# Designing an antibody Fv against ribonuclease P protein

The starting design was an antibody Fv that reached across strands and neighbouring helices of its target, the protein component of ribonuclease P from Bacillales. All structures and binding outcomes here were computed, not measured.

Target: MKKKNRIKKNEDFQQVFKKGKSIANRQFVIYTLHRAEEKEFRLGLSVSKKIGNAVTRNRVKRLVKQIFLEEKDFLSTGKDYIVIARKPAAELNYEEVRNSLFHLFKKARLLTKKKNGEK

Starting design: VH: QVQLVQSGAEVKKPGASVKVSCKASGYTFKYYEYNWMRQAPGQGLEWMGWIELLFRSTTYADKFQGRVTFTLDTSISTAYMELSRLRSDDTAVYYCARDNDDYRYHPLPLGIWGQGTLVTVSS VL: DVVMTQSPLSLPVTLGQPASISCRSSQSLQEDFFFNGLHWYLQKPGQSPQLLIYLASRRASGVPDRFSGSGSGTDFTLKISRVEAEDVGVYYCMQDDQEPLTFGQGTKLEIK

In silico complex, binder last:
């Protein structure tokens, strides 16, 4: 995932947590904050040490990043996303992570029918 | 309006079963988790477990494992809790609750509660 | 299991005076430096519990600003700056950091 699609500054994380909206299921919480000037989304990740060791946390992060990359063209743009993995996410495989994130994308109406930026 | 409406009070004998319903309205039923709690007369709140539709996953608190079953019927937007082999100490008000995703900052698993269902177990 | 311990269990208060309720968990409820999985509920007589405070310090929609929550880790406090008659009921803290979800014993607030 390109660096321009990642939230880098701690201040930006804080703004999303303070001003954004959230949606959750048992496995994940997704915060979103609208960014009026941006055409693309940015992604921040938070995986608690309670989920497991560093290997487990990094695997969960990679799966979430992979899914956001795969759905880049259909995810609502002009937003910052923060995905927080909850403890049950530690046991999920790729398809289960994808299903759980899509449940939230649909619940929060974050998917479009047309590719972003398509002409 | 988001609402959970539970079935009416029940009187049961020891050894019987009870099935409490929790009917949802005002939102898309299948996108949420449903928790069950109970409160014995004059006592505090006790979590019994939860169910979700996404993976059809359930978790039962250890105390109720083997006696309680949660189910969902999406065609009528209703969650069910069935408690079997009832004892007199199962006399309580039973609550269903849904997670709340309409807060500016965080969803909360117990934000929307049903009105409660009194189950009385007596011989 | 995470044990939630409230203090006091009975809280008689004079109208217009402040009230304070303590909740202690047997293990830390702090996930990230922003979150504590600790919530406060009020159960008014004859009613279902209603959410007052979530994530230790954030007021639920429609909750008056005389209610405030504070604390982190294992020690949490609910404060009412000026008690009103409508505040009567049983206050519960609850943690959802770990399963099973667990509640404190309840604090019964009464007007004396």
């Amino acid at each position: 995932m390109k660096k321009k699609n990642r939230i880098k500054k701690n201040e930006d994380f804080q703004q999303v947590f303070k001003k954004g909206k959230s949606i959750a299921n048992r496995q994940f919480v997704i915060y979103t904050l609208h960014r009026a000037e941006e055409k693309e989304f940015r992604l921040g990740l938070s995986v608690s040490k309670k989920i497991g060791n560093a290997v487990t946390r990094n695997r969960v992060k990679r799966l979430v990043k992979q899914i956001f990359l795969e759905e880049k063209d259909f995810l609502s743009t002009g937003k910052d996303y923060i995905v927080i993995a909850r403890k049950p996410a530690a046991e999920l495989n790729y398809e289960e992570v994808r299903n759980s994130l899509f449940h939230l994308f649909k619940k929060a109406r974050l998917l479009t029918k047309k590719k972003n930026g398509e002409k | 309006q988001v609402q959970l409406v539970q079935s009416g009070a029940e009187v049961k004998k020891p050894g019987a079963s009870v099935k409490v319903s929790c009917k949802a309205s005002g939102y898309t039923f299948k996108y949420y988790e449903y928790n069950w709690m109970r409160q014995a007369p004059g006592q505090g709140l006790e979590w019994m477990g939860w169910i979700e539709l996404l993976f059809r996953s359930t978790t039962y608190a250890d105390k109720f494992q083997g006696r309680v079953t949660f189910t969902l019927d999406t065609s009528i937007s209703t969650a069910y809790m069935e408690l079997s082999r009832l004892r007199s100490d199962d006399t309580a008000v039973y609550y269903c609750a849904r997670d709340n995703d309409d807060y500016r900052y965080h969803p909360l698993p117990l934000g929307i509660w049903g009105q409660g269902t009194l189950v009385t177990v007596s011989s | 299991d995470v044990v939630m311990t409230q203090s006091p269990l009975s809280l008689p208060v004079t109208l217009g005076q402040p009230a304070s309720i303590s909740c202690r968990s047997s293990q830390s409820l702090q996930e990230d430096f922003f979150f504590n999985g600790l919530h406060w509920y009020l159960q008014k007589p004859g009613q279902s519990p209603q959410l007052l405070i979530y994530l230790a310090s954030r007021r639920a929609s429609g909750v008056p600003d005389r209610f405030s929550g504070s604390g982190s880790g294992t020690d949490f406090t609910l404060k009412i700056s000026r008690v009103e008659a409508e505040d009567v009921g049983v206050y519960y803290c609850m943690q959802d950091d770990q399963e099973p979800l667990t509640f404190g014993q309840g604090t019964k607030l009464e007007i004396k």

HC and LC mark the binder's heavy and light chains, numbered sequentially rather than by an antibody scheme. The template is the best design at any given point.

The third HC loop lay along target Ser22, Ile23 and Ala24, and LC Phe35 rested against target Phe17 and Tyr31. HC Leu54 and Phe55 met the helix around target Ser100. Acidic side chains answered basic ones: HC Asp99 paired with target Lys107, LC Glu31 and Asp97 with target Lys50, and LC Glu99 with target Arg26.

## Round 1: HC Y31F+D102G+Y103Q

The HC Y31F+D102G+Y103Q variant was predicted to bind more tightly than the starting design. HC Asp102 had made no stable contact, whereas Gly102 formed a backbone-to-backbone hydrogen bond with target Ser22. Glycine's flexibility may have let the loop approach the strand, although no substitution was tested alone. HC Phe31 kept the backbone bonds to target His103 and Lys107 but stopped packing against His103, and HC position 103 remained peripheral. This variant became the template.

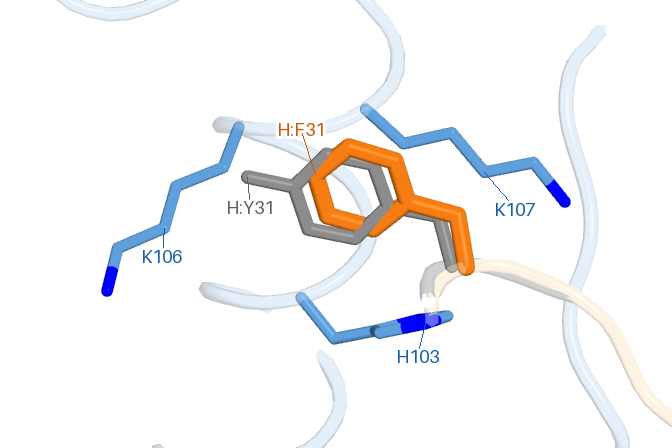
HC Y31F beside target His103, Lys106 and Lys107, with the old side chain gray, the new one orange and target residues blue. Dashes in these pictures mark polar contacts in a single prediction; the text counts only contacts that most of the models share.

## Round 2: HC Q103N+R104H + LC S28Y+D97H

HC Q103N+R104H + LC S28Y+D97H was expected to lower affinity. The HC positions only brushed the target before and after, so the likelier cause lay around target Lys50. It lost its salt bridge when LC Asp97 became a largely neutral histidine, along with hydrogen bonds to the backbone of LC residues 28 and 30.

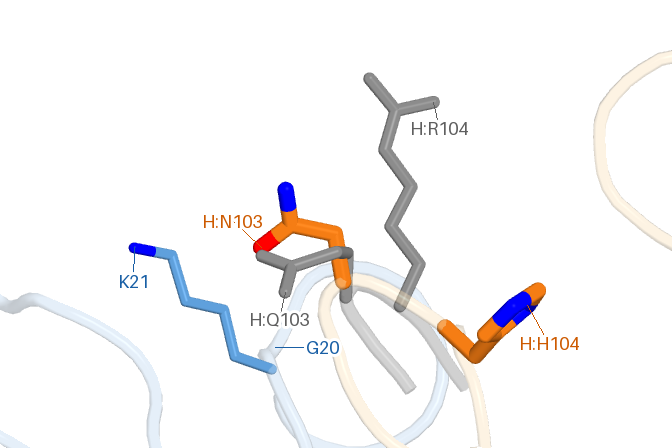
HC Q103N+R104H with target Gly20 and Lys21.

## Round 3: HC W50Y+D101M + LC Q30E

HC W50Y+D101M + LC Q30E gave a worse predicted binder. HC Asp101 had touched target Ile23 and formed a salt bridge with Lys107, and uncharged methionine did neither. HC Tyr50 still lay against target Arg26 and LC Glu30 kept the backbone bond to target Lys50, which pointed tentatively to the methionine.

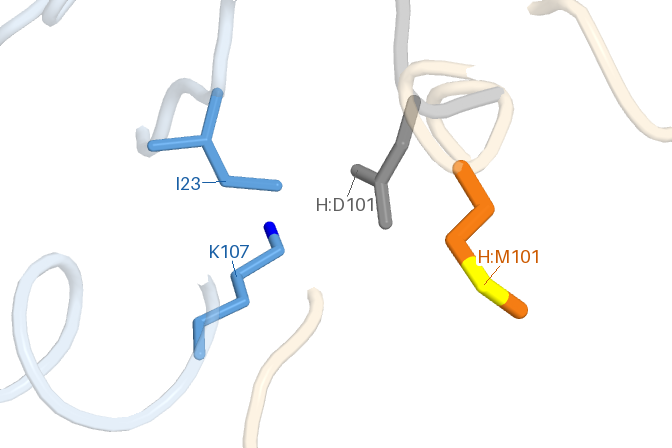
HC D101M with target Ile23 and Lys107.

## Round 4: HC R104V + LC D32G+F33L+F35Y

Built into the template, HC R104V + LC D32G+F33L+F35Y greatly loosened predicted binding. No reliable pose emerged, leaving only the old contacts to interpret. LC Asp32 had hydrogen-bonded to target Ser46, and both LC phenylalanines had packed against target Phe17. Removing one ring and adding a hydroxyl to the other may have spoiled this hydrophobic fit.

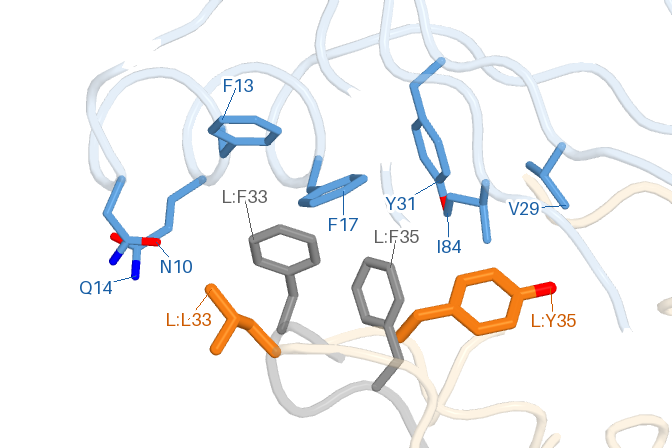
LC F33L+F35Y with target residues including Phe13, Phe17, Tyr31 and Ile84.

## Round 5: HC D101R+G102H+Y105H + LC D97T

The complex with HC D101R+G102H+Y105H + LC D97T was computed to be far weaker than the template's, and its geometry was uncertain. The substitutions removed acidic partners of target Lys107 and Lys50, and arginine may have repelled the former. Histidine also added bulk where HC Gly102 had approached target Ser22.

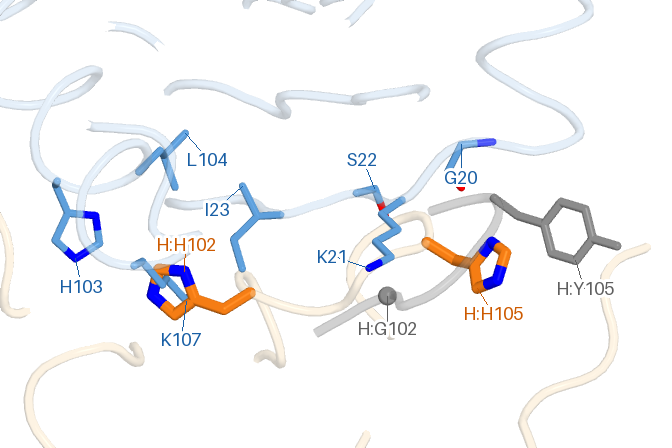
HC G102H+Y105H laid onto the template's pose, near target Ser22, Ile23 and Lys107.

## Round 6: HC E52T + LC E31Q+D97Y+E99M

HC E52T + LC E31Q+D97Y+E99M was expected to lower affinity sharply. The variant could not be placed with confidence. LC Glu31 and Asp97 had paired with target Lys50, while HC Glu52 and LC Glu99 had met target Arg26. Neutralizing all four probably cost much of the attraction to this basic surface.

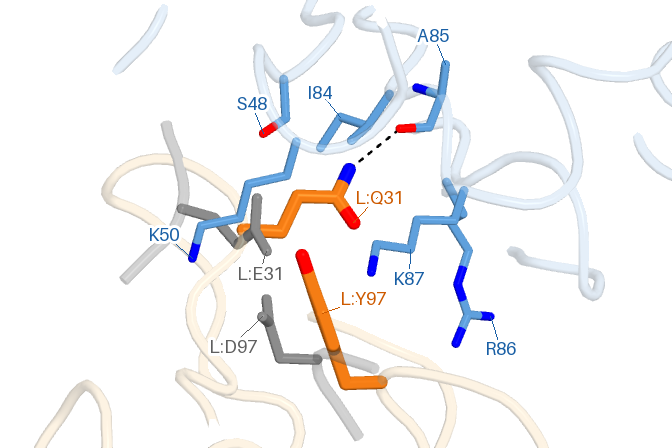
LC E31Q+D97Y near target Ser48, Lys50 and Arg86.

## Round 7: HC F55D+D101S+G102E+R104Y

HC F55D+D101S+G102E+R104Y made a far worse binder in the prediction, with no dependable pose. HC Phe55 had covered target Gln27, Glu96, Asn99 and Ser100. Aspartate offered less surface and may have been repelled by Glu96. The HC residues bonded to target Lys107 and Ser22 changed too, so the cause remained unresolved.

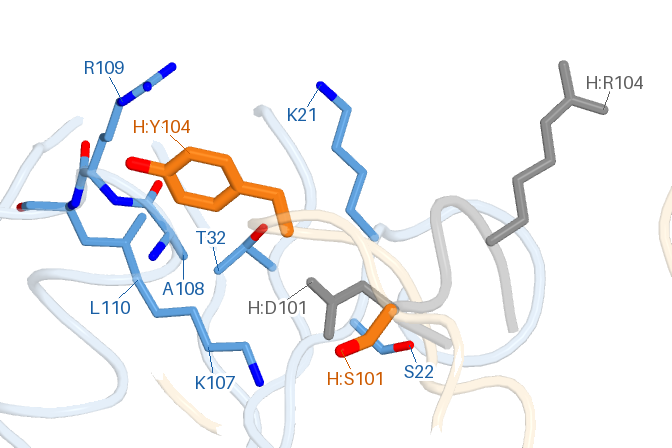
HC D101S+R104Y laid onto the template's pose, near target Lys21, Ser22 and Lys107.

## Round 8: HC F31N+W50Y + LC S28T

Introduced into the template, HC F31N+W50Y + LC S28T weakened modelled binding severely. The new contacts could not be established. HC Phe31 and Trp50 had lain against target Lys107 and Arg26, respectively, and smaller replacements may have supported those long side chains less well. HC Tyr50 had, however, kept its contact in round 3.

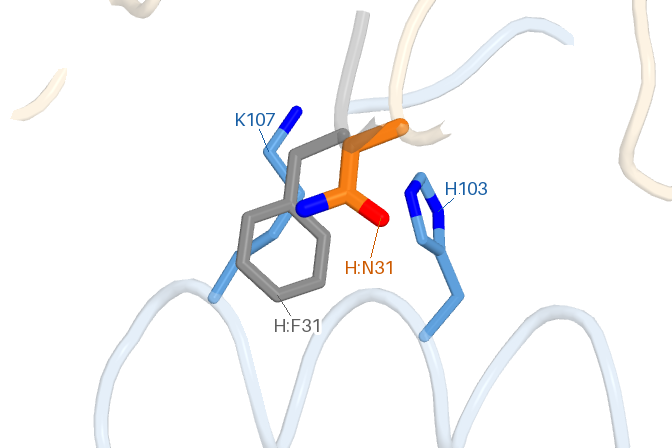
HC F31N with target His103 and Lys107.

## Round 9: HC E52D+D101G+G102E

The HC E52D+D101G+G102E variant was predicted to bind less tightly than the template. HC Asp52 gained a hydrogen bond to target Gln27, but HC Gly101 could not pair with target Lys107, and HC Glu102 lacked the backbone bond to target Ser22. The losses apparently outweighed the gains.

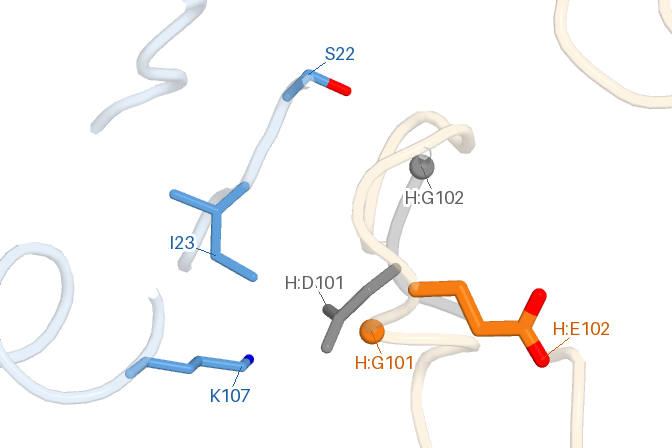
HC D101G+G102E with target Ser22, Ile23 and Lys107.

## Round 10: HC G102D+Q103E + LC Q30G

HC G102D+Q103E + LC Q30G was expected to reduce affinity. Restoring HC Asp102 removed the bond to target Ser22, mirroring round 1. LC Gly30 lost the backbone bond to target Lys50, and its neighbours lost hydrogen bonds to target Ser48 and Ser46, perhaps because glycine made this loop too mobile.

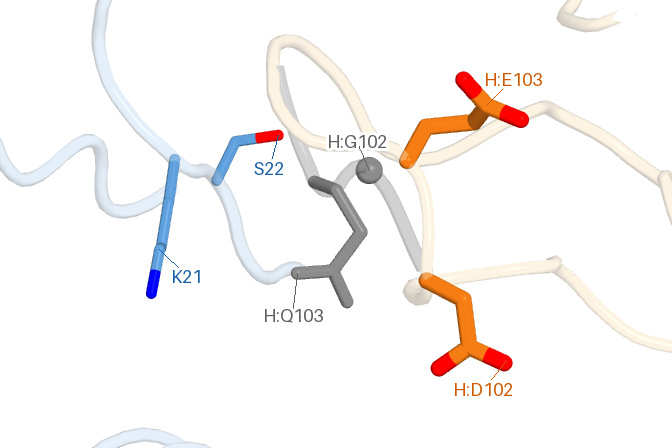
HC G102D+Q103E with target Lys21 and Ser22.

## Round 11: HC E33D+P107G + LC E31Y+F34W

HC E33D+P107G + LC E31Y+F34W gave a better predicted binder. LC Phe34 had lacked a lasting contact, but the larger tryptophan reached target Gln14 and Phe17. HC Gly107 exchanged proline's packing for a backbone hydrogen bond to target Ser22. Elsewhere, HC Asn100 settled against target Ala24, and LC Arg58 bonded to the backbone of target Phe17.

There were costs: LC Tyr31 gave up the bonds to target Ser48 and Lys50, HC Asp33 only grazed target Asn25 and Arg26, and HC Asp101 lost its salt bridge. The new contacts plausibly compensated, and all four substitutions entered the template.

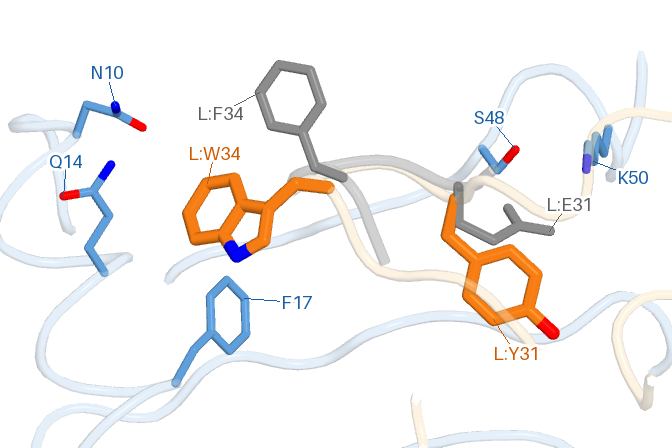
LC E31Y+F34W near target Gln14, Phe17, Ser48 and Lys50.

## Round 12: HC K30D+S57R+H106Y

Engineered into the new template, HC K30D+S57R+H106Y greatly loosened predicted binding. HC His106 had rested on target Tyr31, whereas tyrosine engaged target Ser22 and Ile23, and HC Asn100 left target Ala24. HC Asp30 made no stable contact, and HC Arg57 gained a salt bridge to target Glu96. These mixed changes did not readily explain so large a drop.

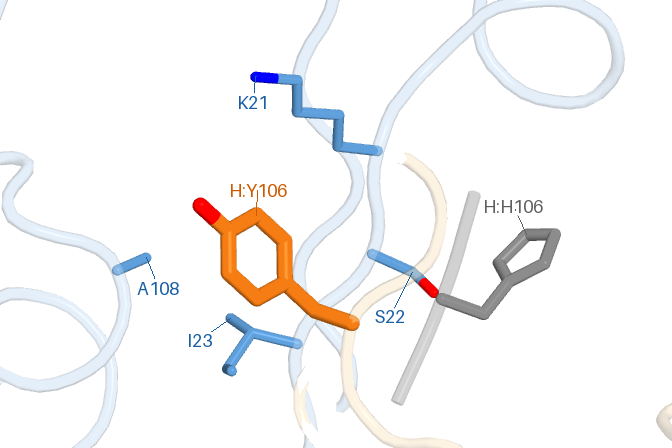
HC H106Y near target Lys21, Ser22 and Ile23, with the template laid onto the new pose.

## Round 13: HC K30D+Y105S + LC Q30L

The HC K30D+Y105S + LC Q30L variant was predicted to bind about as tightly as the template. HC position 30 stayed marginal, and HC Ser105 gained a backbone bond to target Ser22. LC Leu30 preserved the bond to target Lys50, presumably because it required no polar side chain. The template was retained.

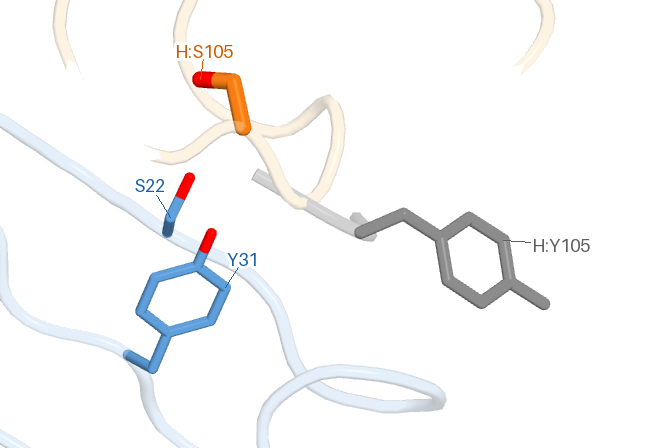
HC Y105S near target Ser22 and Tyr31, with the template laid onto the new pose.

## Round 14: HC H106Y+L108G + LC L101Y

HC H106Y+L108G + LC L101Y was expected to lower affinity steeply. As in round 12, HC residue 106 moved from target Tyr31 toward Ser22, and HC Asn100 left target Ala24, suggesting an unfavorable loop rearrangement. HC position 108 held no steady contact either way. New bonds from LC Tyr101 and Asp96 to target Arg86 did not rescue the design.

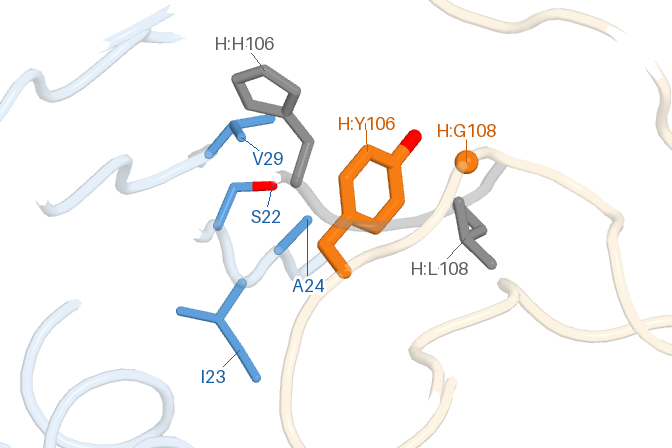
HC H106Y+L108G near target Ser22, Ile23, Ala24 and Val29, with the template laid onto the new pose.

## Round 15: HC E52Y+S57W + LC Q30D+F33Y

HC E52Y+S57W + LC Q30D+F33Y yielded a far worse computed binder, without a trustworthy pose. HC Glu52 had touched target Arg26 and hydrogen-bonded to Gln27, with HC Ser57 nearby. Two bulky rings may have crowded that site while removing a helpful charge, though the LC substitutions could also have contributed.

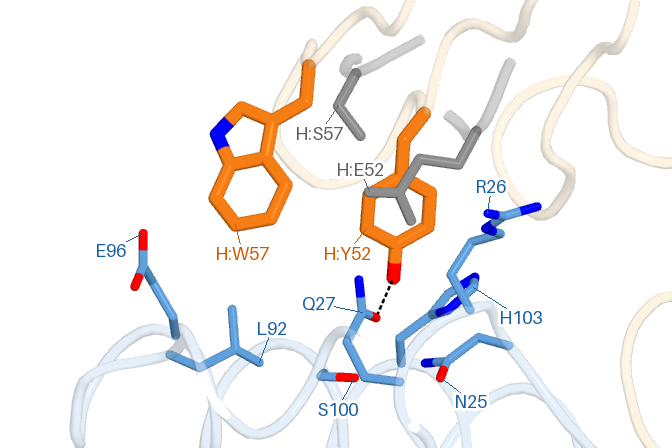
HC E52Y+S57W near target Asn25, Arg26, Gln27 and Glu96.

## The resulting design: HC Y31F+E33D+D102G+Y103Q+P107G + LC E31Y+F34W

The best design combined rounds 1 and 11. It was predicted to bind far better than the start, with moderate confidence in its modelled interface.

Final design: VH: QVQLVQSGAEVKKPGASVKVSCKASGYTFKFYDYNWMRQAPGQGLEWMGWIELLFRSTTYADKFQGRVTFTLDTSISTAYMELSRLRSDDTAVYYCARDNDGQRYHGLPLGIWGQGTLVTVSS VL: DVVMTQSPLSLPVTLGQPASISCRSSQSLQYDFWFNGLHWYLQKPGQSPQLLIYLASRRASGVPDRFSGSGSGTDFTLKISRVEAEDVGVYYCMQDDQEPLTFGQGTKLEIK

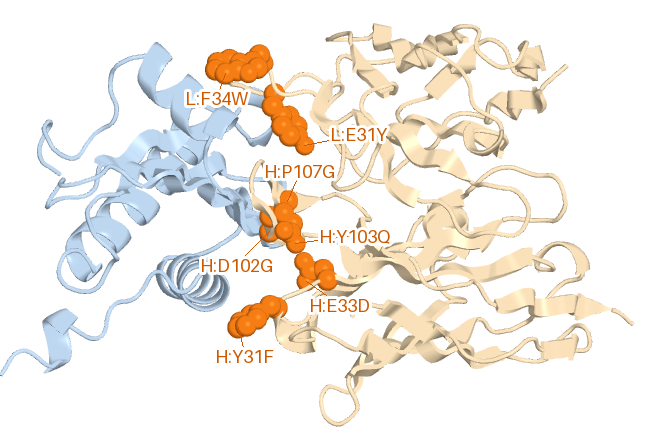
The whole final complex, with the target pale blue, the binder pale orange and side chains that differ from the start as orange spheres.

## What the target wanted from a binder

Because substitutions always came in groups, preferences at single positions remained inferences. The predictions favored aromatic side chains on the target's hydrophobic patch: LC Trp34 and Phe35 around target Phe17, and LC Phe35 and HC His106 against target Tyr31. Further nonpolar packing came from HC Phe31 and Tyr32 at target Lys107, HC Trp50 at target Arg26, and HC Leu54 and Phe55 around target Ser100.

They also favored well-placed acids, with LC Asp97 at target Lys50, and LC Glu99 and HC Glu52 at target Arg26. The salt bridges from LC Glu31 and HC Asp101 were expendable when other contacts formed. Along the strand, they favored glycine at HC 102 and 107, in a loop that ultimately held target Ser22 through the backbones of HC Gln103 and Gly107.

The predictions disfavored combinations that enlarged HC Gly102, put tyrosine at HC 106, neutralized LC Asp97, crowded target Arg26 or replaced packing aromatics with small polar residues.